A glutamate on one strand of the target, paired with two binder arginines at once, was the most distinctive residue of the starting site. The target was a DUF2218 domain-containing protein from Actinomycetes, and the binder was a 118-residue nanobody. All structures were computed, and every effect on binding was judged from a model's assessment of the predicted interface rather than measured.

Target sequence: MTTVYGVIVTDRPERYAKQLAQHWAAKSTVTELEGGAVQIEMSPDAVTVLRPQPGELQVEASSAEFGDVVKRHLERFGTRDELALTWIGD

Starting nanobody: QVQLQESGGGLVQAGGSLRLSCTTSGFTSSIIFVSWFRQAPGEEREFVGRIVMKDGSTRYADSVKGRFTISRDNAKNTFYLQMNSLKTEDTAVYYCAALARRAGQQYWGQGTQVTVSS

Structure prediction before any mutation:
């Protein structure tokens, strides 16, 4: 099981991080981290960290399988902005 | 201690070129990517470009595409930002930043000033 890392280019990284955290709030544990990042834990093996940065959202997920779940949600939230999460190799 | 140190900033005339360096040290796990950002006075910090360690791929902000190039010196843990055809609007403090595996955060350098005069 290998952590995956990706990036979404956007002028609204905080907005999309907040939107995902709110979307899963009832069934996850959300932890605010340094620098405005947020960790969302759905289960011990389904964890994502969203790091807003200037002009982008950095995304980390606990597995490729959960990463695909995170990707689909974020891209759906940002359809009008044409959000695309690009995974960066291990 | 994880450290990033930028260097190579200075004063340059419009149309000129400048090469910035970012030297990394103290990382205990592999770096995933290195990014360059810049911040002009009174503005928000903005993305300039990124290089990915695994495959060497690069991405640039539209405002610098075709003028700026990021490269890496594998032997020295050093990353470069080559800036060509500089414009006065490129004046800013330039920062390098790195994300490493299992790091809790992205690490930042202290910045180097670039001033482009007309």
């Amino acid at each position: 099981m290998t952590t995956v890392y990706g990036v979404i280019v956007t002028d609204r990284p905080e907005r999309y991080a907040k939107q995902l955290a709110q979307h899963w709030a009832a069934k996850s544990t959300v932890t605010e981290l340094e620098g405005g990042a947020v960790q969302i834990e759905m289960s011990p093996d389904a964890v994502t960290v969203l790091r807003p940065q200037p002009g982008e959202l950095q995304v980390e997920a606990s597995s490729a399988e959960f990463g695909d779940v995170v990707k689909r949600h974020l891209e759906r939230f940002g359809t009008r902005d044409e959000l695309a999460l690009t995974w960066i190799g291990d | 201690q994880v450290q990033l140190q930028e260097s190579g900033g200075g004063l340059v005339q419009a149309g000129g070129s400048l090469r910035l360096s970012c030297t990394t040290s103290g990382f205990t796990s592999s770096i995933i990517f290195v990014s360059w950002f810049r911040q002009a006075p009174g503005e928000e910090r903005e993305f300039v470009g990124r290089i990915v360690m695994k495959d060497g791929s690069t991405r640039y902000a539209d405002s610098v595409k075709g003028r700026f190039t990021i490269s890496r010196d594998n032997a020295k843990n050093t990353f470069y930002l080559q800036m060509n055809s500089l414009k006065t609007e490129d004046t800013a403090v330039y920062y390098c930043a790195a994300l490493a595996r299992r790091a809790g955060q992205q690490y930042w350098g202290q910045g180097t000033q670039v001033t482009v005069s007309s």

Residues were numbered sequentially along each chain, not by an antibody scheme. The glutamate was target Glu56, and its partners were Arg50 and Arg59 in CDR2, the second of the binder's three recognition loops. CDR1 rested on target Tyr5, Gln58 and Ile88, while CDR3 made hydrogen bonds to target Arg51, Gln53, Gln58 and Asp90. Each mutant carried one replacement in the binder and was compared with the running best, initially the starting nanobody.

In terms of binding, the glutamine 105 to tyrosine mutant was predicted to be impaired. This CDR3 glutamine had only grazed target Glu34 and Arg51, yet with tyrosine the binder could not be placed reliably. Such light contacts did not explain the loss, and glutamine was retained.

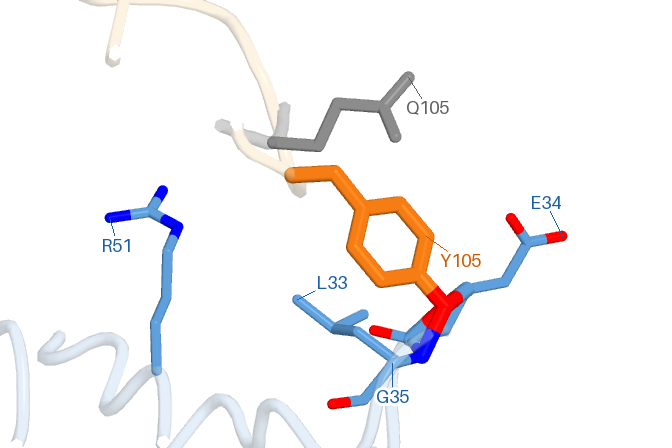
Glutamine 105 to tyrosine, with the old side chain in gray, the new one in orange, and target Leu33, Glu34, Gly35 and Arg51 in blue. Only one of the repeated predictions is pictured each time, with dashes for its possible hydrogen bonds; the text counts only contacts that most of the models share.

Phenylalanine 33 to glutamine was flagged as probably binding far more loosely than the running best. The CDR1 ring had lain against target Gln58 and Ile88, and the mutant had no dependable bound arrangement. A flexible, polar amide was presumably a poor substitute for a broad nonpolar face beside the isoleucine.

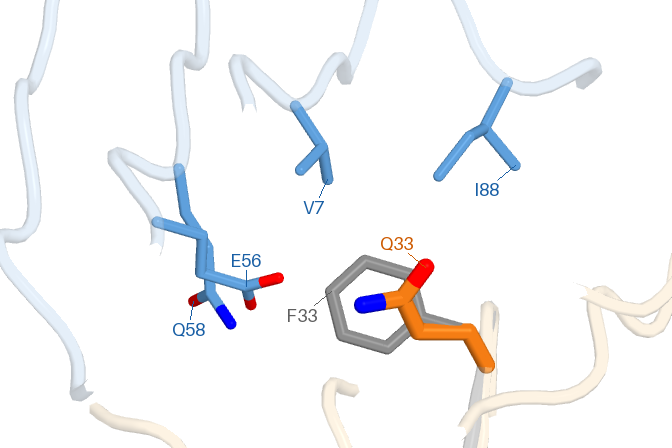
Phenylalanine 33 to glutamine, laid onto the earlier design's pose, with target Val7, Glu56, Gln58 and Ile88.

The computed verdict on isoleucine 32 to methionine was that binding worsened greatly. Ile32, in CDR1, had pressed against target Tyr5, whereas the mutant's position on the target was uncertain. Both side chains are hydrophobic, which suggested that shape mattered and that the longer, unbranched methionine fitted the ring less well.

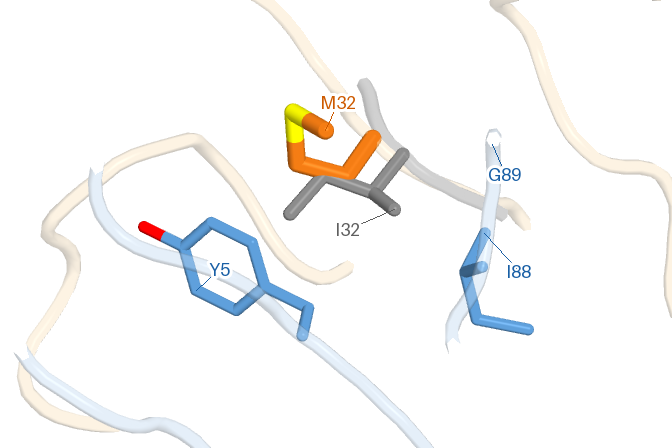
Isoleucine 32 to methionine, with target Tyr5, Ile88 and Gly89.

Put simply, arginine 101 to leucine was predicted to make the binder hold the target less tightly. This CDR3 arginine had rested on Asp90, the last residue of the target chain, and hydrogen-bonded to its backbone. Leucine's side chain cannot form that bond, which may explain why no clear binding geometry emerged.

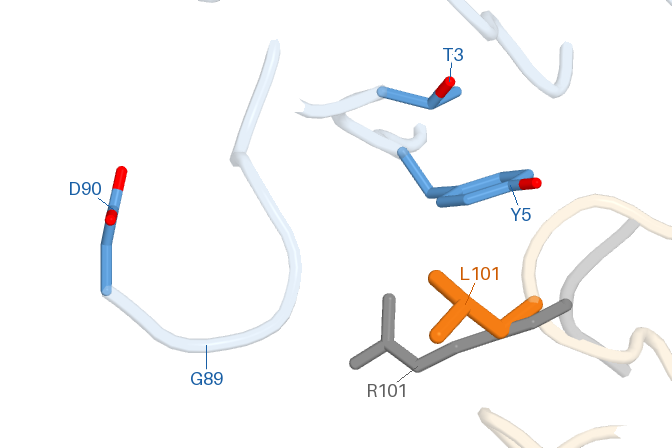
Arginine 101 to leucine, with target Thr3, Tyr5, Gly89 and Asp90.

In the model, the leucine 99 to aspartate mutant looked like a much worse binder than the running best. Leu99, in CDR3, had supplied a nonpolar contact to target Tyr5, and the mutant complex was poorly defined. Holding a carboxylate against an aromatic ring would likely strip water from the charge with little in return.

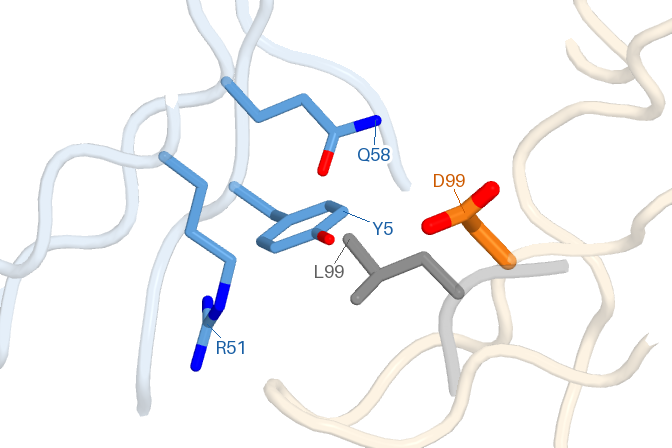
Leucine 99 to aspartate, with target Tyr5, Arg51 and Gln58.

Against the target, the arginine 101 to asparagine mutant was predicted to perform worse than the running best. No trustworthy placement was found. Asparagine can donate hydrogen bonds, but it is neutral and was perhaps too short to reach the backbone of target Asp90 as arginine had. The starting nanobody remained the running best.

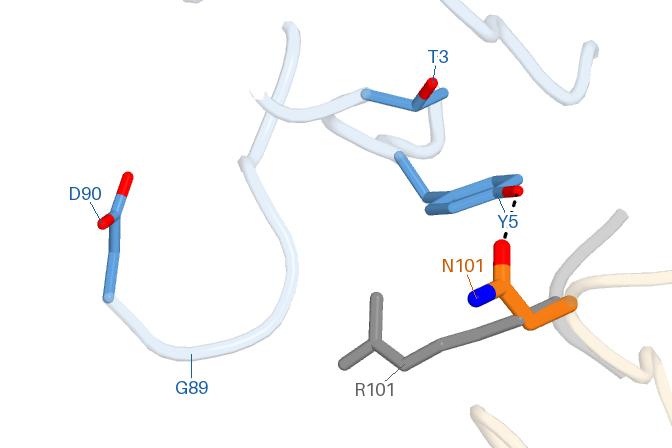
Arginine 101 to asparagine, with target Thr3, Tyr5, Gly89 and Asp90.

Predicted binding of the arginine 59 to tyrosine mutant was greatly improved. The CDR2 arginine had contacted target Val9 and formed a salt bridge with Glu56, whereas the tyrosine settled against target Ile88. Covering this nonpolar side chain with a ring was apparently worth more than a second positive charge at the glutamate. The replacement was carried forward.

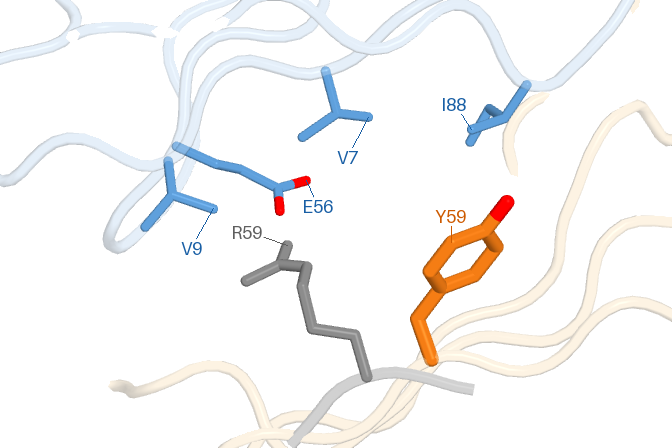
Arginine 59 to tyrosine, with target Val7, Val9, Glu56 and Ile88.

Arginine 50 to tyrosine was flagged for much looser predicted binding than the running best. Arg50 had provided the remaining salt bridge to target Glu56, and without it the model could not position the binder with confidence. A neutral ring here probably left the glutamate without a countercharge, so arginine was kept.

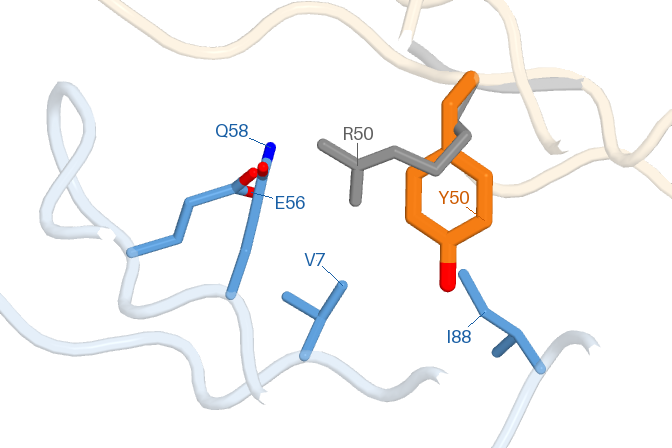
Arginine 50 to tyrosine, laid onto the earlier design's pose, with target Val7, Glu56, Gln58 and Ile88.

For arginine 101 to glutamine, the verdict was a large drop in modelled binding. The hydrogen bond to the backbone of target Asp90 disappeared, and the glutamine merely brushed target Tyr5. As with leucine and asparagine, the loss pointed to a need for arginine's reach, its charge, or both.

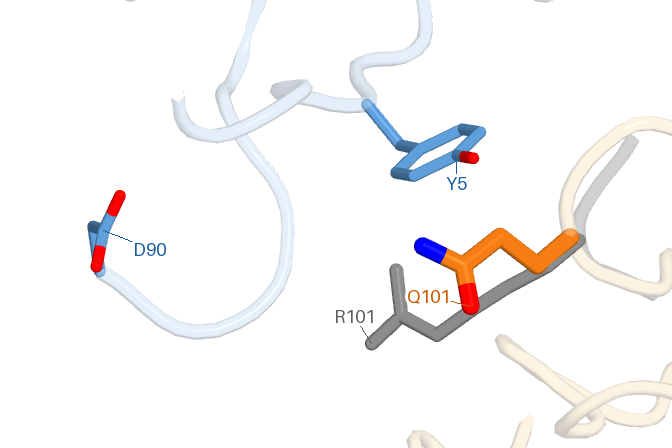
Arginine 101 to glutamine, with target Tyr5 and Asp90.

In short, lysine 54 to threonine was expected to make the binder stick far less tightly. In the running best, this CDR2 lysine only skimmed target Ile88, Gly89 and Asp90, so direct contacts did not account for the mutant's lack of a reliable pose. Removing a positive charge near the acidic end of the target may have contributed.

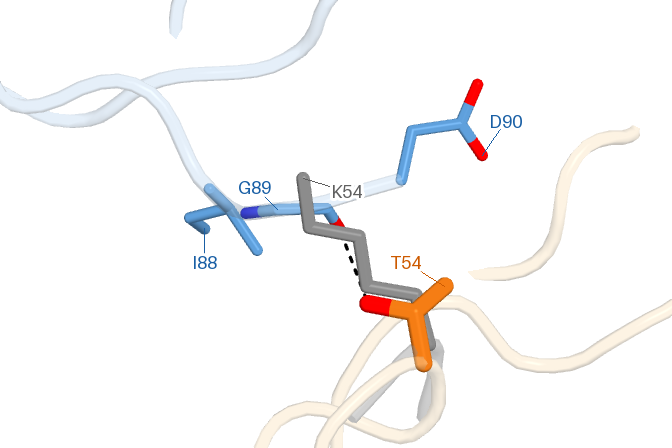
Lysine 54 to threonine, with target Ile88, Gly89 and Asp90.

The tyrosine 59 to leucine mutant looked, by prediction, like a far poorer binder than the running best. Tyr59 had leaned on target Ile88, but leucine yielded no well-defined complex. Hydrophobicity alone therefore seemed insufficient, although the roles of the tyrosine's ring, length and hydroxyl were not separated.

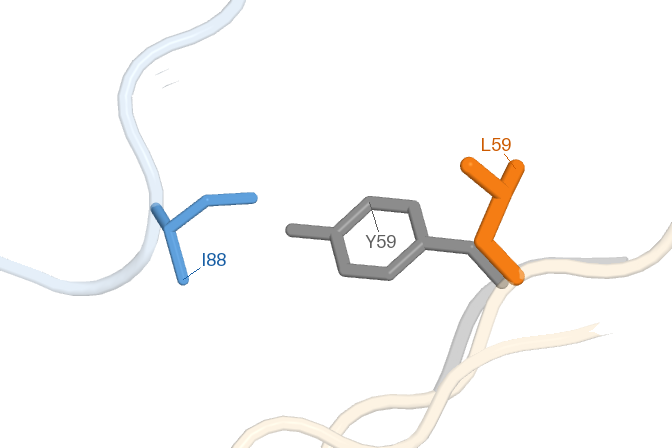
Tyrosine 59 to leucine, with target Ile88.

Against the target, the isoleucine 32 to valine mutant was computed to perform better than the running best. Valine sat against target Tyr5 just as isoleucine had, so the contact itself did not explain the gain. Together with the methionine result, it suggested that a compact, branched side chain suited this space. Val32 joined Tyr59 in the running best.

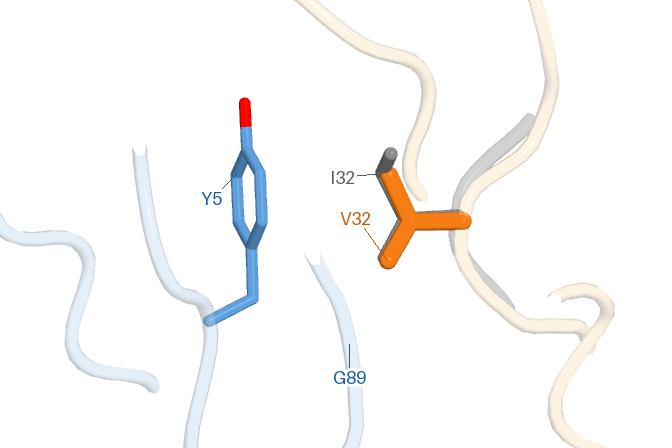
Isoleucine 32 to valine, with target Tyr5 and Gly89.

Binding of the lysine 54 to tyrosine mutant was predicted to be severely impaired. In the updated running best, Lys54 lay against target Asp90 and formed a salt bridge with it, whereas tyrosine rested on target Gly89. Binder Tyr59 also lost its contact with target Ile88, and binder Arg101 its hydrogen bond to the Asp90 backbone. The neutral ring thus appeared both to remove a charge pair and to unsettle neighbouring contacts.

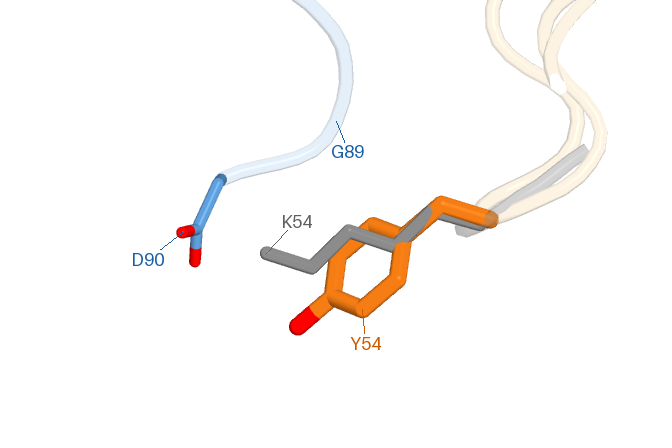
Lysine 54 to tyrosine, with target Gly89 and Asp90.

Arginine 50 to glycine was flagged by the model as likely to bind far more weakly than the running best. The replacement deleted the side chain that had paired with target Glu56, and the binding mode became uncertain. Because glycine adds no bulk, crowding was unlikely to be the common cause of the losses at this position.

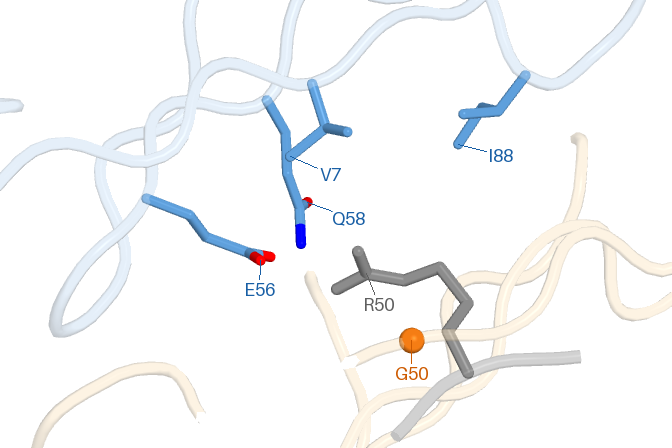
Arginine 50 to glycine, with target Val7, Glu56, Gln58 and Ile88.

Arginine 50 to tyrosine was then tried with Val32 present, and the computed verdict was much worse binding. The mutant again gave up the salt bridge to target Glu56 and had no convincing placement. The change in CDR1 had evidently not relieved the need for arginine.

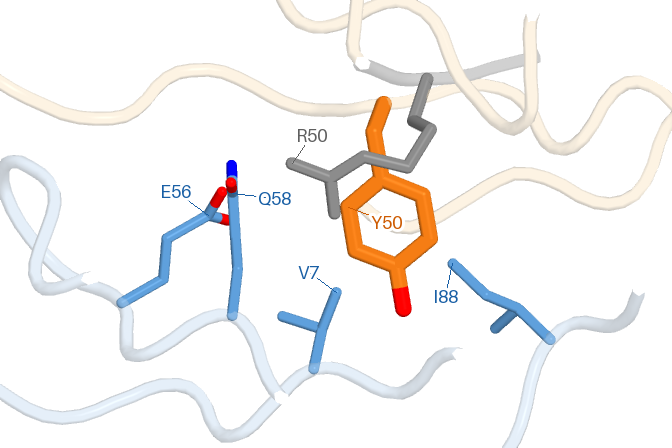
Arginine 50 to tyrosine, with target Val7, Glu56, Gln58 and Ile88.

Put plainly, arginine 50 to threonine was predicted to make the binder grip the target much less tightly. The bound geometry could not be established. A short, neutral side chain, even one bearing a hydroxyl, seemed unable to stand in for the long, charged arginine opposite target Glu56.

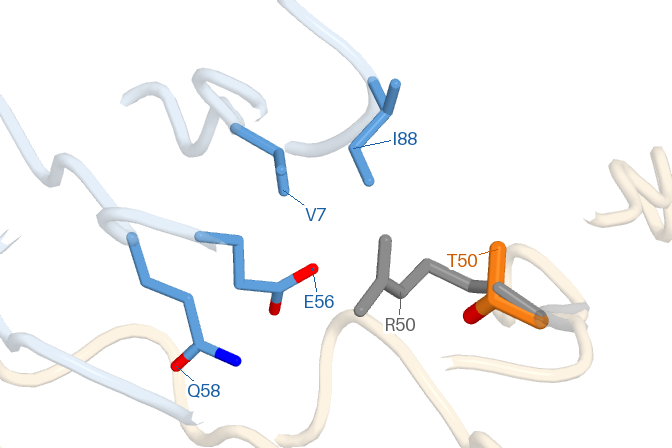
Arginine 50 to threonine, laid onto the earlier design's pose, with target Val7, Glu56, Gln58 and Ile88.

In the model, the glycine 104 to serine mutant looked like a better binder than the running best. The backbone of this CDR3 glycine had hydrogen-bonded to target Arg51, whereas serine made only glancing contact with target Leu33, Glu34, Ala37 and Arg51. These contacts did not explain the gain, though serine's more restricted backbone may have steadied the loop. The replacement was kept.

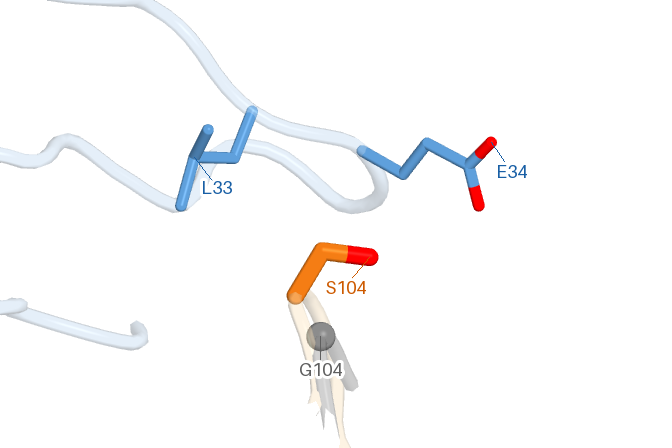
Glycine 104 to serine, with target Leu33 and Glu34.

The best design overall combined arginine 59 to tyrosine, isoleucine 32 to valine and glycine 104 to serine. It was predicted to bind far better than the starting nanobody, and its interface was modelled with confidence.

Final nanobody: QVQLQESGGGLVQAGGSLRLSCTTSGFTSSIVFVSWFRQAPGEEREFVGRIVMKDGSTYYADSVKGRFTISRDNAKNTFYLQMNSLKTEDTAVYYCAALARRASQQYWGQGTQVTVSS

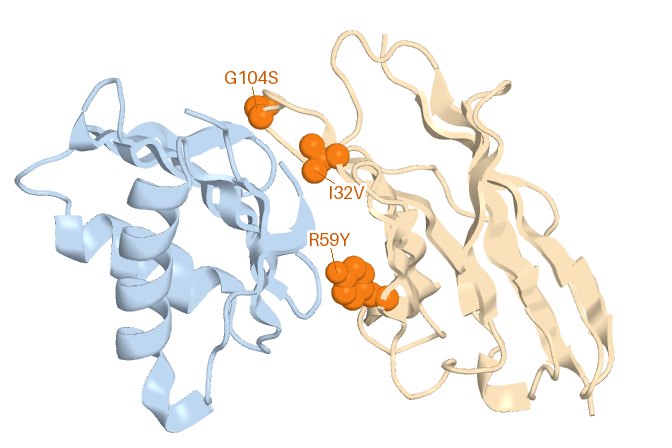
The whole final complex, with the target in pale blue, the binder in pale orange, and the side chains that differ from the start as orange spheres.

Taken together, the predictions favored closely fitted cover for target Tyr5 and Ile88. Tyr5 was best served by a small, branched valine at binder position 32 and a nonpolar leucine at 99. Ile88 was best served by aromatic rings at binder positions 33 and 59, alongside Val52, which was never varied. The predictions also favored long, positively charged side chains at two acidic sites, with binder Arg50 facing target Glu56 and binder Lys54 and Arg101 at target Asp90.

Further along CDR3, serine was preferred to glycine at 104, and glutamine to tyrosine at 105, where it hydrogen-bonded to target Glu34 in the final model. Other final contacts went untested: the backbone of binder Ala103 bonded to target Arg51, binder Gln106 bonded to target Gln53 and Gln58, and framework Phe37, Arg45 and Trp108 lay against target Pro54.

The predictions argued against neutral replacements at binder positions 50, 54 and 101, against glutamine at 33 or aspartate at 99, and against hydrophobic residues of a different shape, such as methionine at 32 or leucine at 59. The only charge they favored giving up was the second arginine at target Glu56, in exchange for a tyrosine against target Ile88.